# Fitting a helical minibinder to a DUF4442 surface

Small side chains, prolines and scattered polar groups pose a chemical problem: there is little bulky hydrophobic material to bury, and every polar contact competes with water. This site on a DUF4442 domain-containing protein from Solirubrobacterales offered such a surface, mostly helical, with aspartates in neighbouring loops.

Target sequence: MADLEPLRAGLEQAVPFNQHLGLVIEEVALGRGVVRLPDDEQLRNHTGSQHASALFAAGQAASAAAIAAAFVDQLPHLELLPQDSQINYNKVSRGPILATGVLGSDPEALLDELSRAGCVEFTVDVSLVDGAKDTVATLTVRWLVRHAQEK

Starting minibinder: DEEESEEDEEEDREYLARLMRMFAPFFRAVYRRLARRPGMSPEEIREKMAKLARIFFELARELLRRRRRRRRQ

Structure prediction before any mutation:
């Protein structure tokens, strides 16, 4: 955890859209990322719940946080590209949201495939939980990670 | 345990250069957003950019440390 703090901080501060939303990266660990979406009036819809697009953005950030440590040592040589996402909005959300992304694949297996094939595809599952501890949305993100082109 | 060769130092410099190239677009994107915000003073922009630079510096240090540890193993 302590040796991943610079990665967590970098991910949190480097993306202007995420900064605009006030997203806080609570955790970056191997295969797991946690992002908090604040309860900000500007992000609420007309009924007082979190806007669906803000939920999506928090989930996407959590998925990126979930994979960052697995690829951290090769980042300057890689492209990490979301390919598609599926989100389900299960319940009306209120208050701050905690988005938890989990990489289901073994990081070593992903790195082996990346080395062997030059690219690897996999999914990350994200649960979004509100202040009442209800799961208000679920998201799956399919990622492509590949070697970057030589300049 | 901490000895380095000239070849290892060259590799470290090249790795750091790649990290800086990776960070540069993020740094520029943050600057552009701050520079366009109404009410943002030049001093505020410099302060926020300095904070980001320190974060990237610490990340680069950690990644280089991890690379050196892997080299010894």

All structures were generated computationally, and the effects on binding were predicted from them rather than measured. The binder had 73 residues and met the site with two helices. Below, residues belong to the binder unless marked as the target's.

## Around target P76 and the acidic loops

The first design combined R18S and R66D and was predicted to bind far worse than the start. R18 had hydrogen-bonded to target H77 and the backbone of target P76, while R66 had formed a salt bridge with target D73. No reliable pose emerged, but placing an acid beside that aspartate plausibly turned attraction into repulsion.

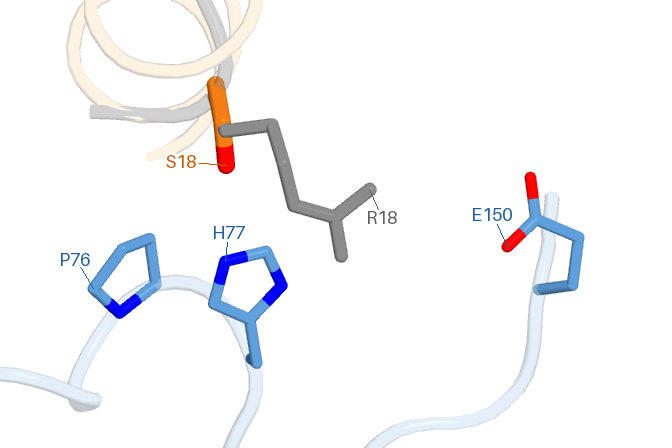
R18S is overlaid on the earlier pose, with the old side chain gray, the new one orange, and target P76, H77 and E150 blue. Dashes in these pictures mark polar contacts in a single prediction; only those that persist from model to model count as bonds in the text.

With R18M and A29V, the modelled grip loosened greatly. Methionine could not reproduce arginine's side-chain hydrogen bonds, and valine added bulk where A29 had grazed target P16. The binder's placement was too uncertain to support either explanation.

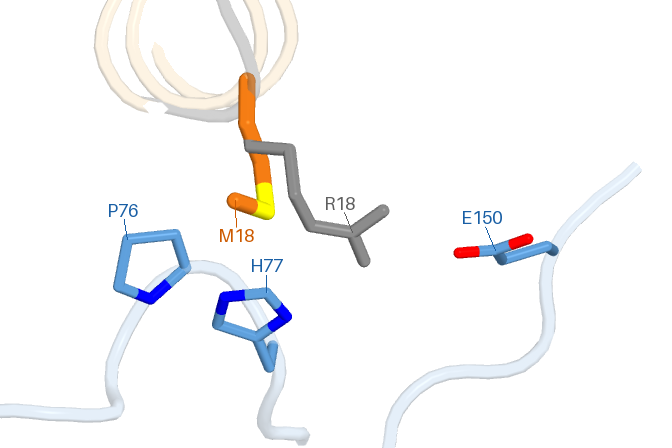
R18M is shown with target P76, H77 and E150.

The predicted affinity of the M22L and E62N design sank far below that of the start. M22 had rested against target L75 and P76, and E62 had sat near the like-charged target D3. Branched leucine may have fitted less well than flexible methionine, though no dependable structure showed this.

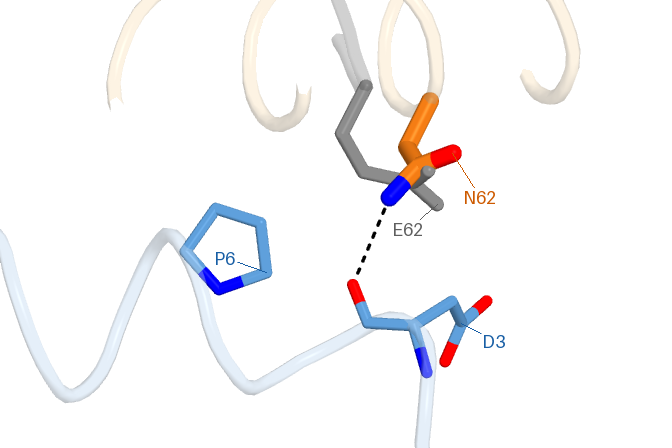
E62N is shown beside target D3 and P6.

## Along the target's N-terminal helices

The A29S and V30L design behaved as an improved binder in the predictions and became the best design so far. S29 only brushed target P16, as alanine had. V30 had packed against target A14 and P16, whereas L30 kept no consistent target contact; meanwhile, F56 gained packing against target G10. Leucine may have adjusted how the helices sat together, but the contacts did not clearly explain the gain. Both substitutions were carried forward.

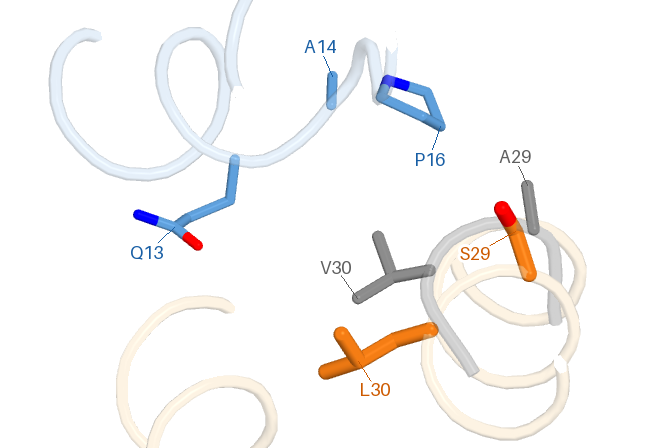
V30L and A29S are shown with target Q13, A14 and P16.

Adding S29R and L59I gave a much worse predicted binder than the best design so far. L59 had covered target P6 and L7, and S29 had lain at the edge of target P16. The new arrangement was unresolved; isoleucine's branching near the backbone or arginine's bulk could have spoiled the fit.

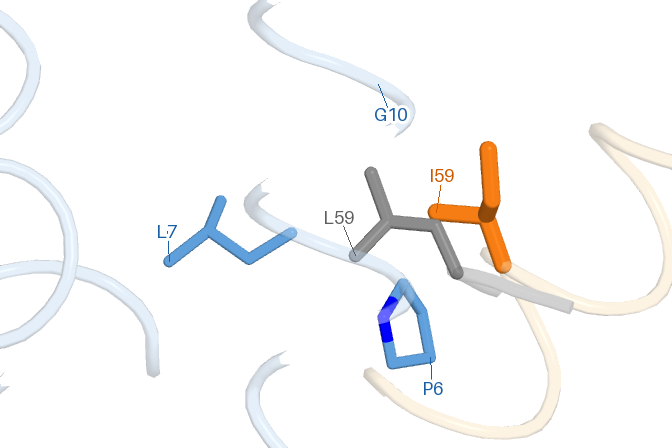
L59I is overlaid on the earlier pose beside target P6, L7 and G10.

With F56I and E62D, the computed grip weakened sharply. F56 had lain against target G10, where the absence of a side chain lets a ring approach the backbone. Isoleucine perhaps lacked that reach, while aspartate preserved the negative charge that had faced target D3. No trustworthy pose was obtained.

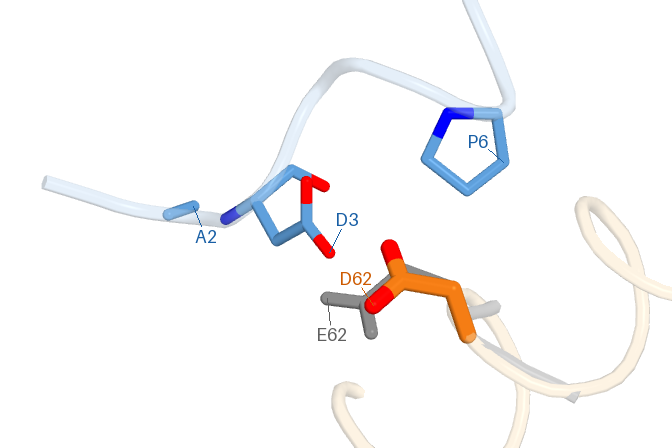
E62D is shown with target A2, D3 and P6.

## The patch from target V72 to H77

For L19W and I55L, expected affinity fell far below that of the best design so far. L19 had packed against target P76, and I55 against target A9 and Q13. Both positions stayed hydrophobic, yet the binder could not be placed reliably, suggesting that size or shape mattered at one or both.

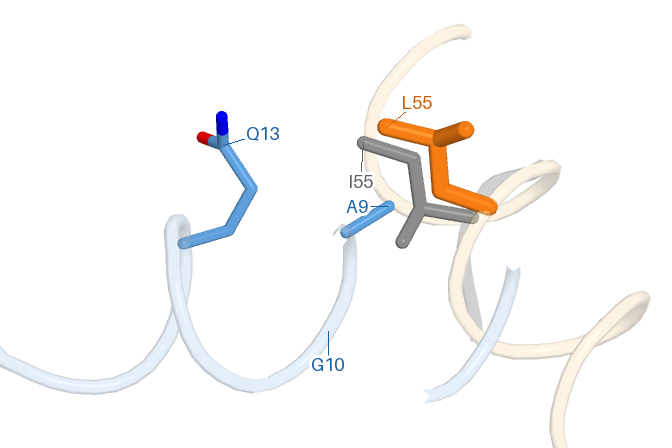
I55L is shown with target A9, G10 and Q13.

The Y15L and L63F design was modelled as a severely compromised binder. Y15 had touched target P76 and hydrogen-bonded to the backbone of target D73, a bond leucine's side chain cannot make. Phenylalanine may also have crowded target V72, which L63 had contacted. The new contacts remained uncertain.

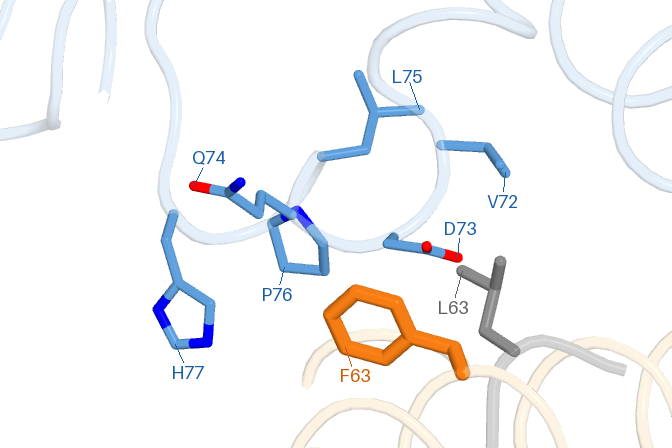
L63F is shown with target residues V72 through H77.

R18A with M22Y gave a better predicted binder than the best design so far. A18 still touched target P76 but gave up arginine's hydrogen bonds and a salt bridge to target E150. Y22 packed against target L75 and P76, as methionine had. Elsewhere, I55 lost its packing on target Q13, and F56 its packing on target G10. Aromatic rings often sit favorably against proline, which may have outweighed these losses, although neither substitution was tested alone. Both were carried forward.

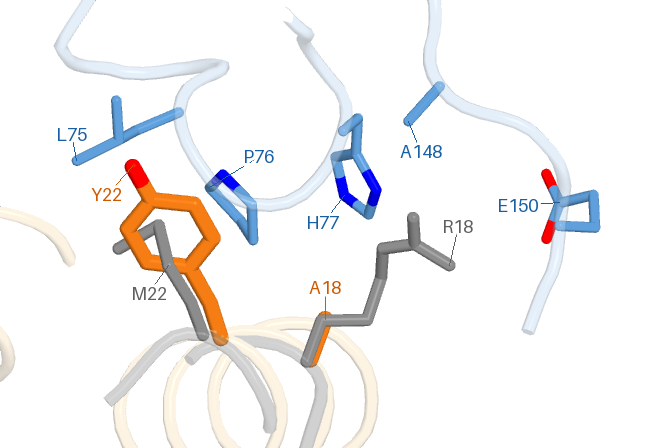
R18A and M22Y are shown with target L75, P76, H77, A148 and E150.

## The hydrophobic face of both binder helices

With F56A and L63V, the predicted grip became far looser than that of the updated best design. V63 only grazed target V72 and D73, where leucine had packed against the valine, and A56 lost even phenylalanine's slight touch on target G10. Packing by A18 and L52 also disappeared, suggesting that the smaller side chains unsettled the wider interface.

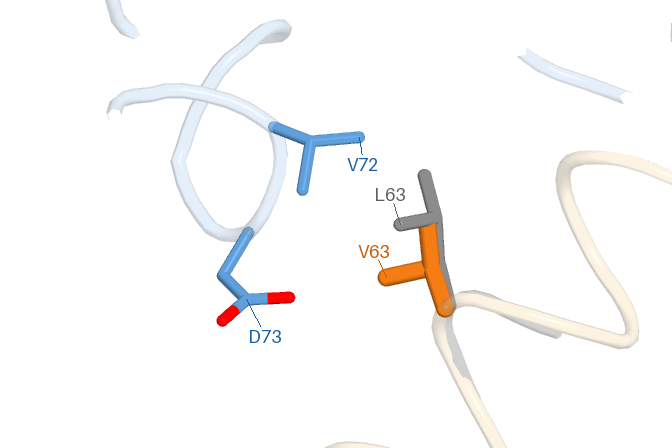
L63V is shown beside target V72 and D73.

Computed affinity dropped steeply with F26S and L59Y. Serine removed the ring that had covered target A14, while tyrosine introduced a larger group where leucine had met target P6 and L7. Without a credible pose, lost burial and crowding were both possible causes.

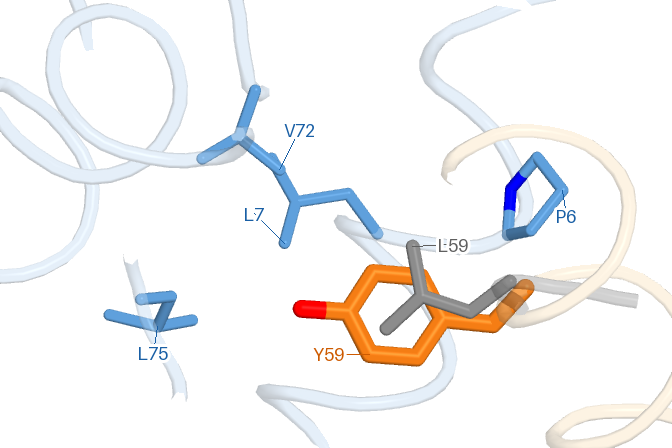
L59Y is shown with target P6, L7, V72 and L75.

The I55S and R66Y design behaved as a greatly weakened binder in the calculations. It removed both the hydrophobic side chain against target A9 and a positive charge paired with target D73. Either loss could have mattered, and no clear binding arrangement emerged.

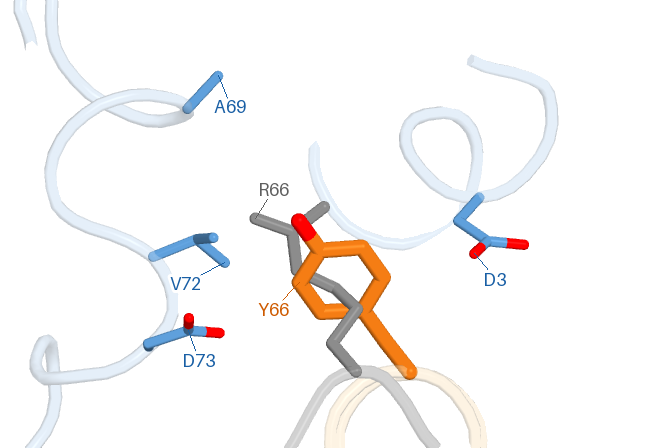
R66Y is shown with target D3, A69, V72 and D73.

L52W with R70Q was predicted to bind far worse than the best design so far. L52 had leaned on target Q13, where tryptophan may have been too large. Neutral glutamine could not preserve the salt bridge from R70 to target D73. The complex could not be modelled with confidence.

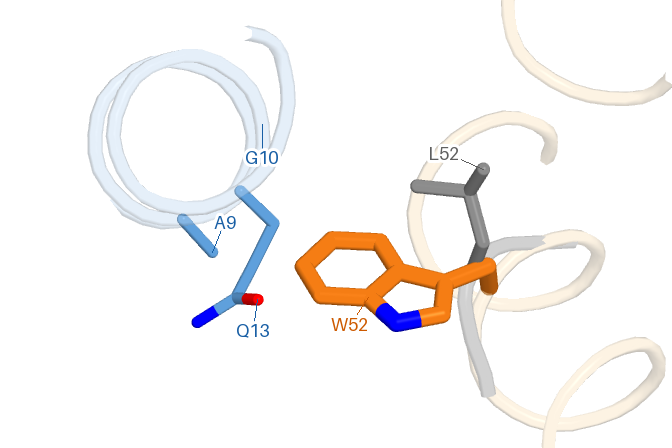
L52W is shown with target A9, G10 and Q13.

The modelled grip slackened greatly with A18L and F26W. L18 reached target H77 as well as P76, W26 remained on target A14, and F56 regained target G10, but Y15 lost its packing against target P76. The larger side chains may have shifted the first helix unfavorably despite the added contacts.

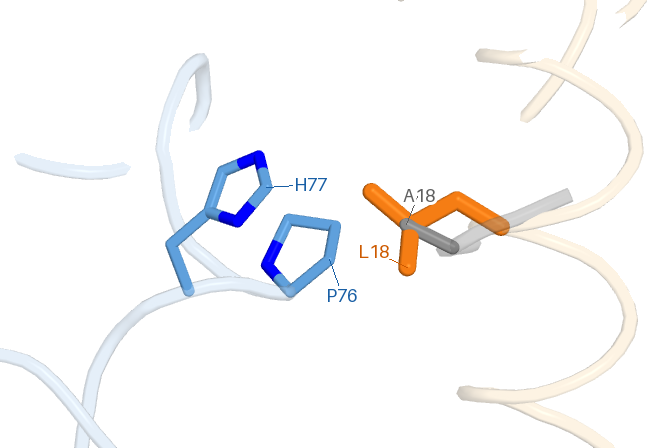
A18L is shown beside target P76 and H77.

With L19Q and Y22F, predicted affinity sank far below that of the best design so far. Both original residues had packed against target P76, with Y22 also meeting target L75. Glutamine made that patch more polar, and phenylalanine removed a hydroxyl. Their effects could not be separated, and the pose was uncertain.

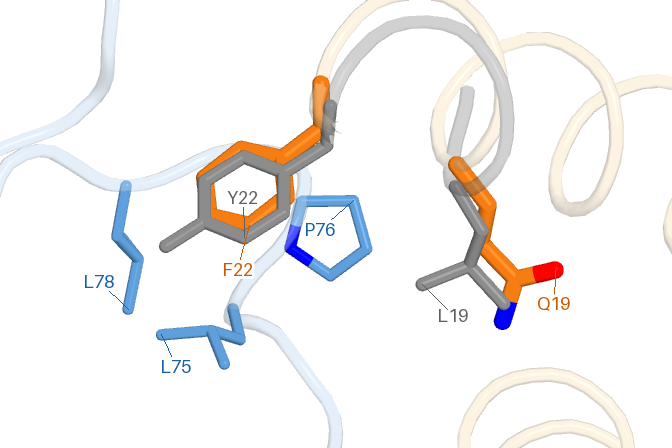
Y22F and L19Q are shown with target L75, P76 and L78.

## The edges near target D3 and P16, and the packing between

The R33L and E62Y design was computed to be a heavily compromised binder. R33 had packed against target P16 and hydrogen-bonded to target Q19; L33 merely skimmed the proline. Y62 removed the like-charge pairing, hydrogen-bonded to the backbone of target D3, and packed against target D3, L4 and P6. I55 regained target Q13, but A18 lost target P76 and E58 lost target P6. The losses apparently outweighed the gains.

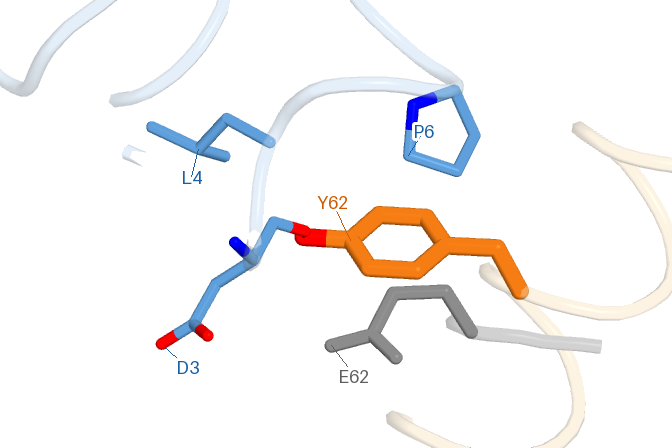
E62Y is shown with target D3, L4 and P6.

E62R with R70K gave a worse predicted binder than the best design so far. R62 replaced the like-charge pairing with a salt bridge to target D3 and touched target P6. K70 kept the salt bridge to target D73 but lost arginine's packing there, which hinted that complementary charge alone was insufficient.

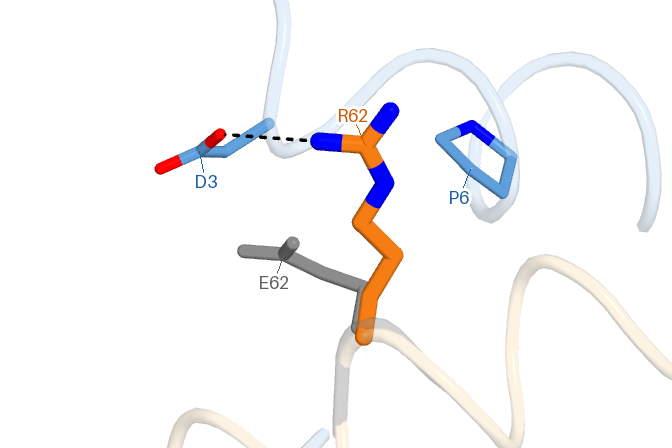
E62R is shown beside target D3 and P6.

With L19A and I55V, the expected grip loosened greatly. A19 scarcely reached target P76, which leucine had covered, while V55 kept target A9 and added target Q13. F56 and E62 gained packing as A18, L52 and E58 lost it. Uncovering target P76 was a plausible cost.

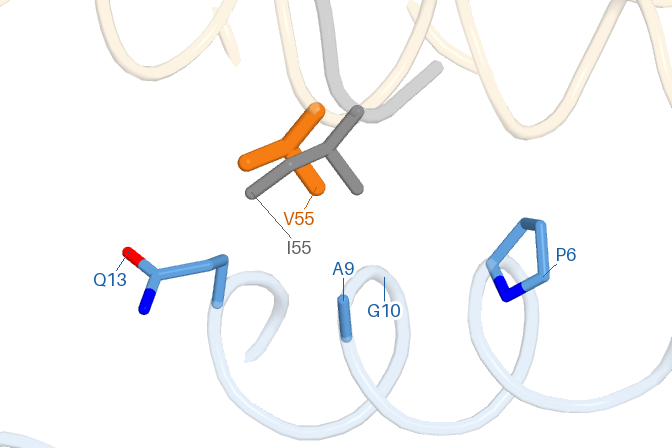
I55V is shown with target P6, A9, G10 and Q13.

For R33I and E62K, predicted affinity fell far below that of the best design so far. Isoleucine could not keep arginine's hydrogen bond to target Q19. Lysine might have complemented target D3 better than glutamate, but there was no reliable pose to confirm a pairing.

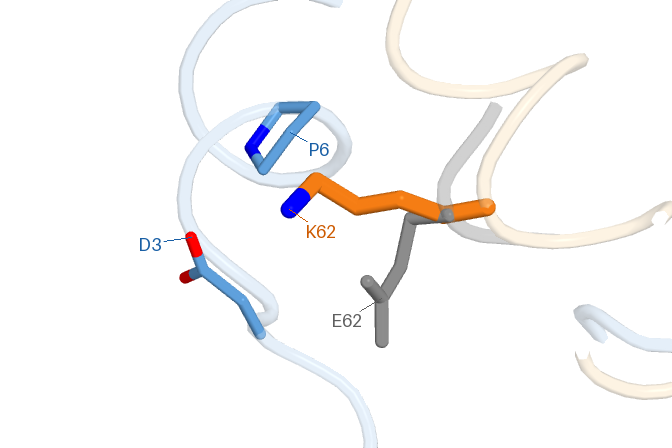
E62K is shown beside target D3 and P6.

## The whole interface

The best design overall carried R18A, M22Y, A29S and V30L. It was predicted to bind far better than the start, with a confidently modelled interface.

Final sequence: DEEESEEDEEEDREYLAALMRYFAPFFRSLYRRLARRPGMSPEEIREKMAKLARIFFELARELLRRRRRRRRQ

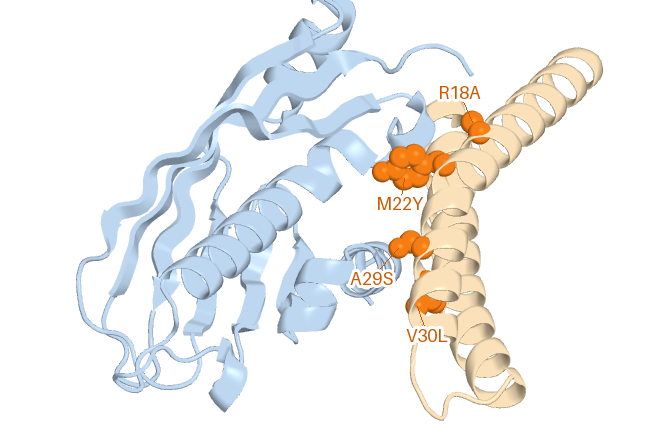
The final complex is shown with the target pale blue, the binder pale orange, and side chains that differ from the start as orange spheres.

The predictions favored close, largely nonpolar cover for target P76, supplied by Y15, a small A18, L19 and an aromatic Y22, with Y15 also hydrogen-bonding to the target backbone. F26, L52, I55 and L59 provided hydrophobic packing along the target's N-terminal helix, and L63 met target V72. Arginines served the polar edges: R33 at target P16 and Q19, R65 at target D3, and R66 and R70 at target D73. S29 and L30 were favored together despite little direct contact.

The predictions argued against designs that shrank, enlarged or reshaped the hydrophobic residues at 19, 26, 52, 55, 56, 59 and 63, or replaced Y15, R33, R66 or R70. No design replacing E62 improved predicted binding, despite its like-charged neighbour. Because substitutions always came in pairs, these preferences applied more firmly to the combinations than to any single residue.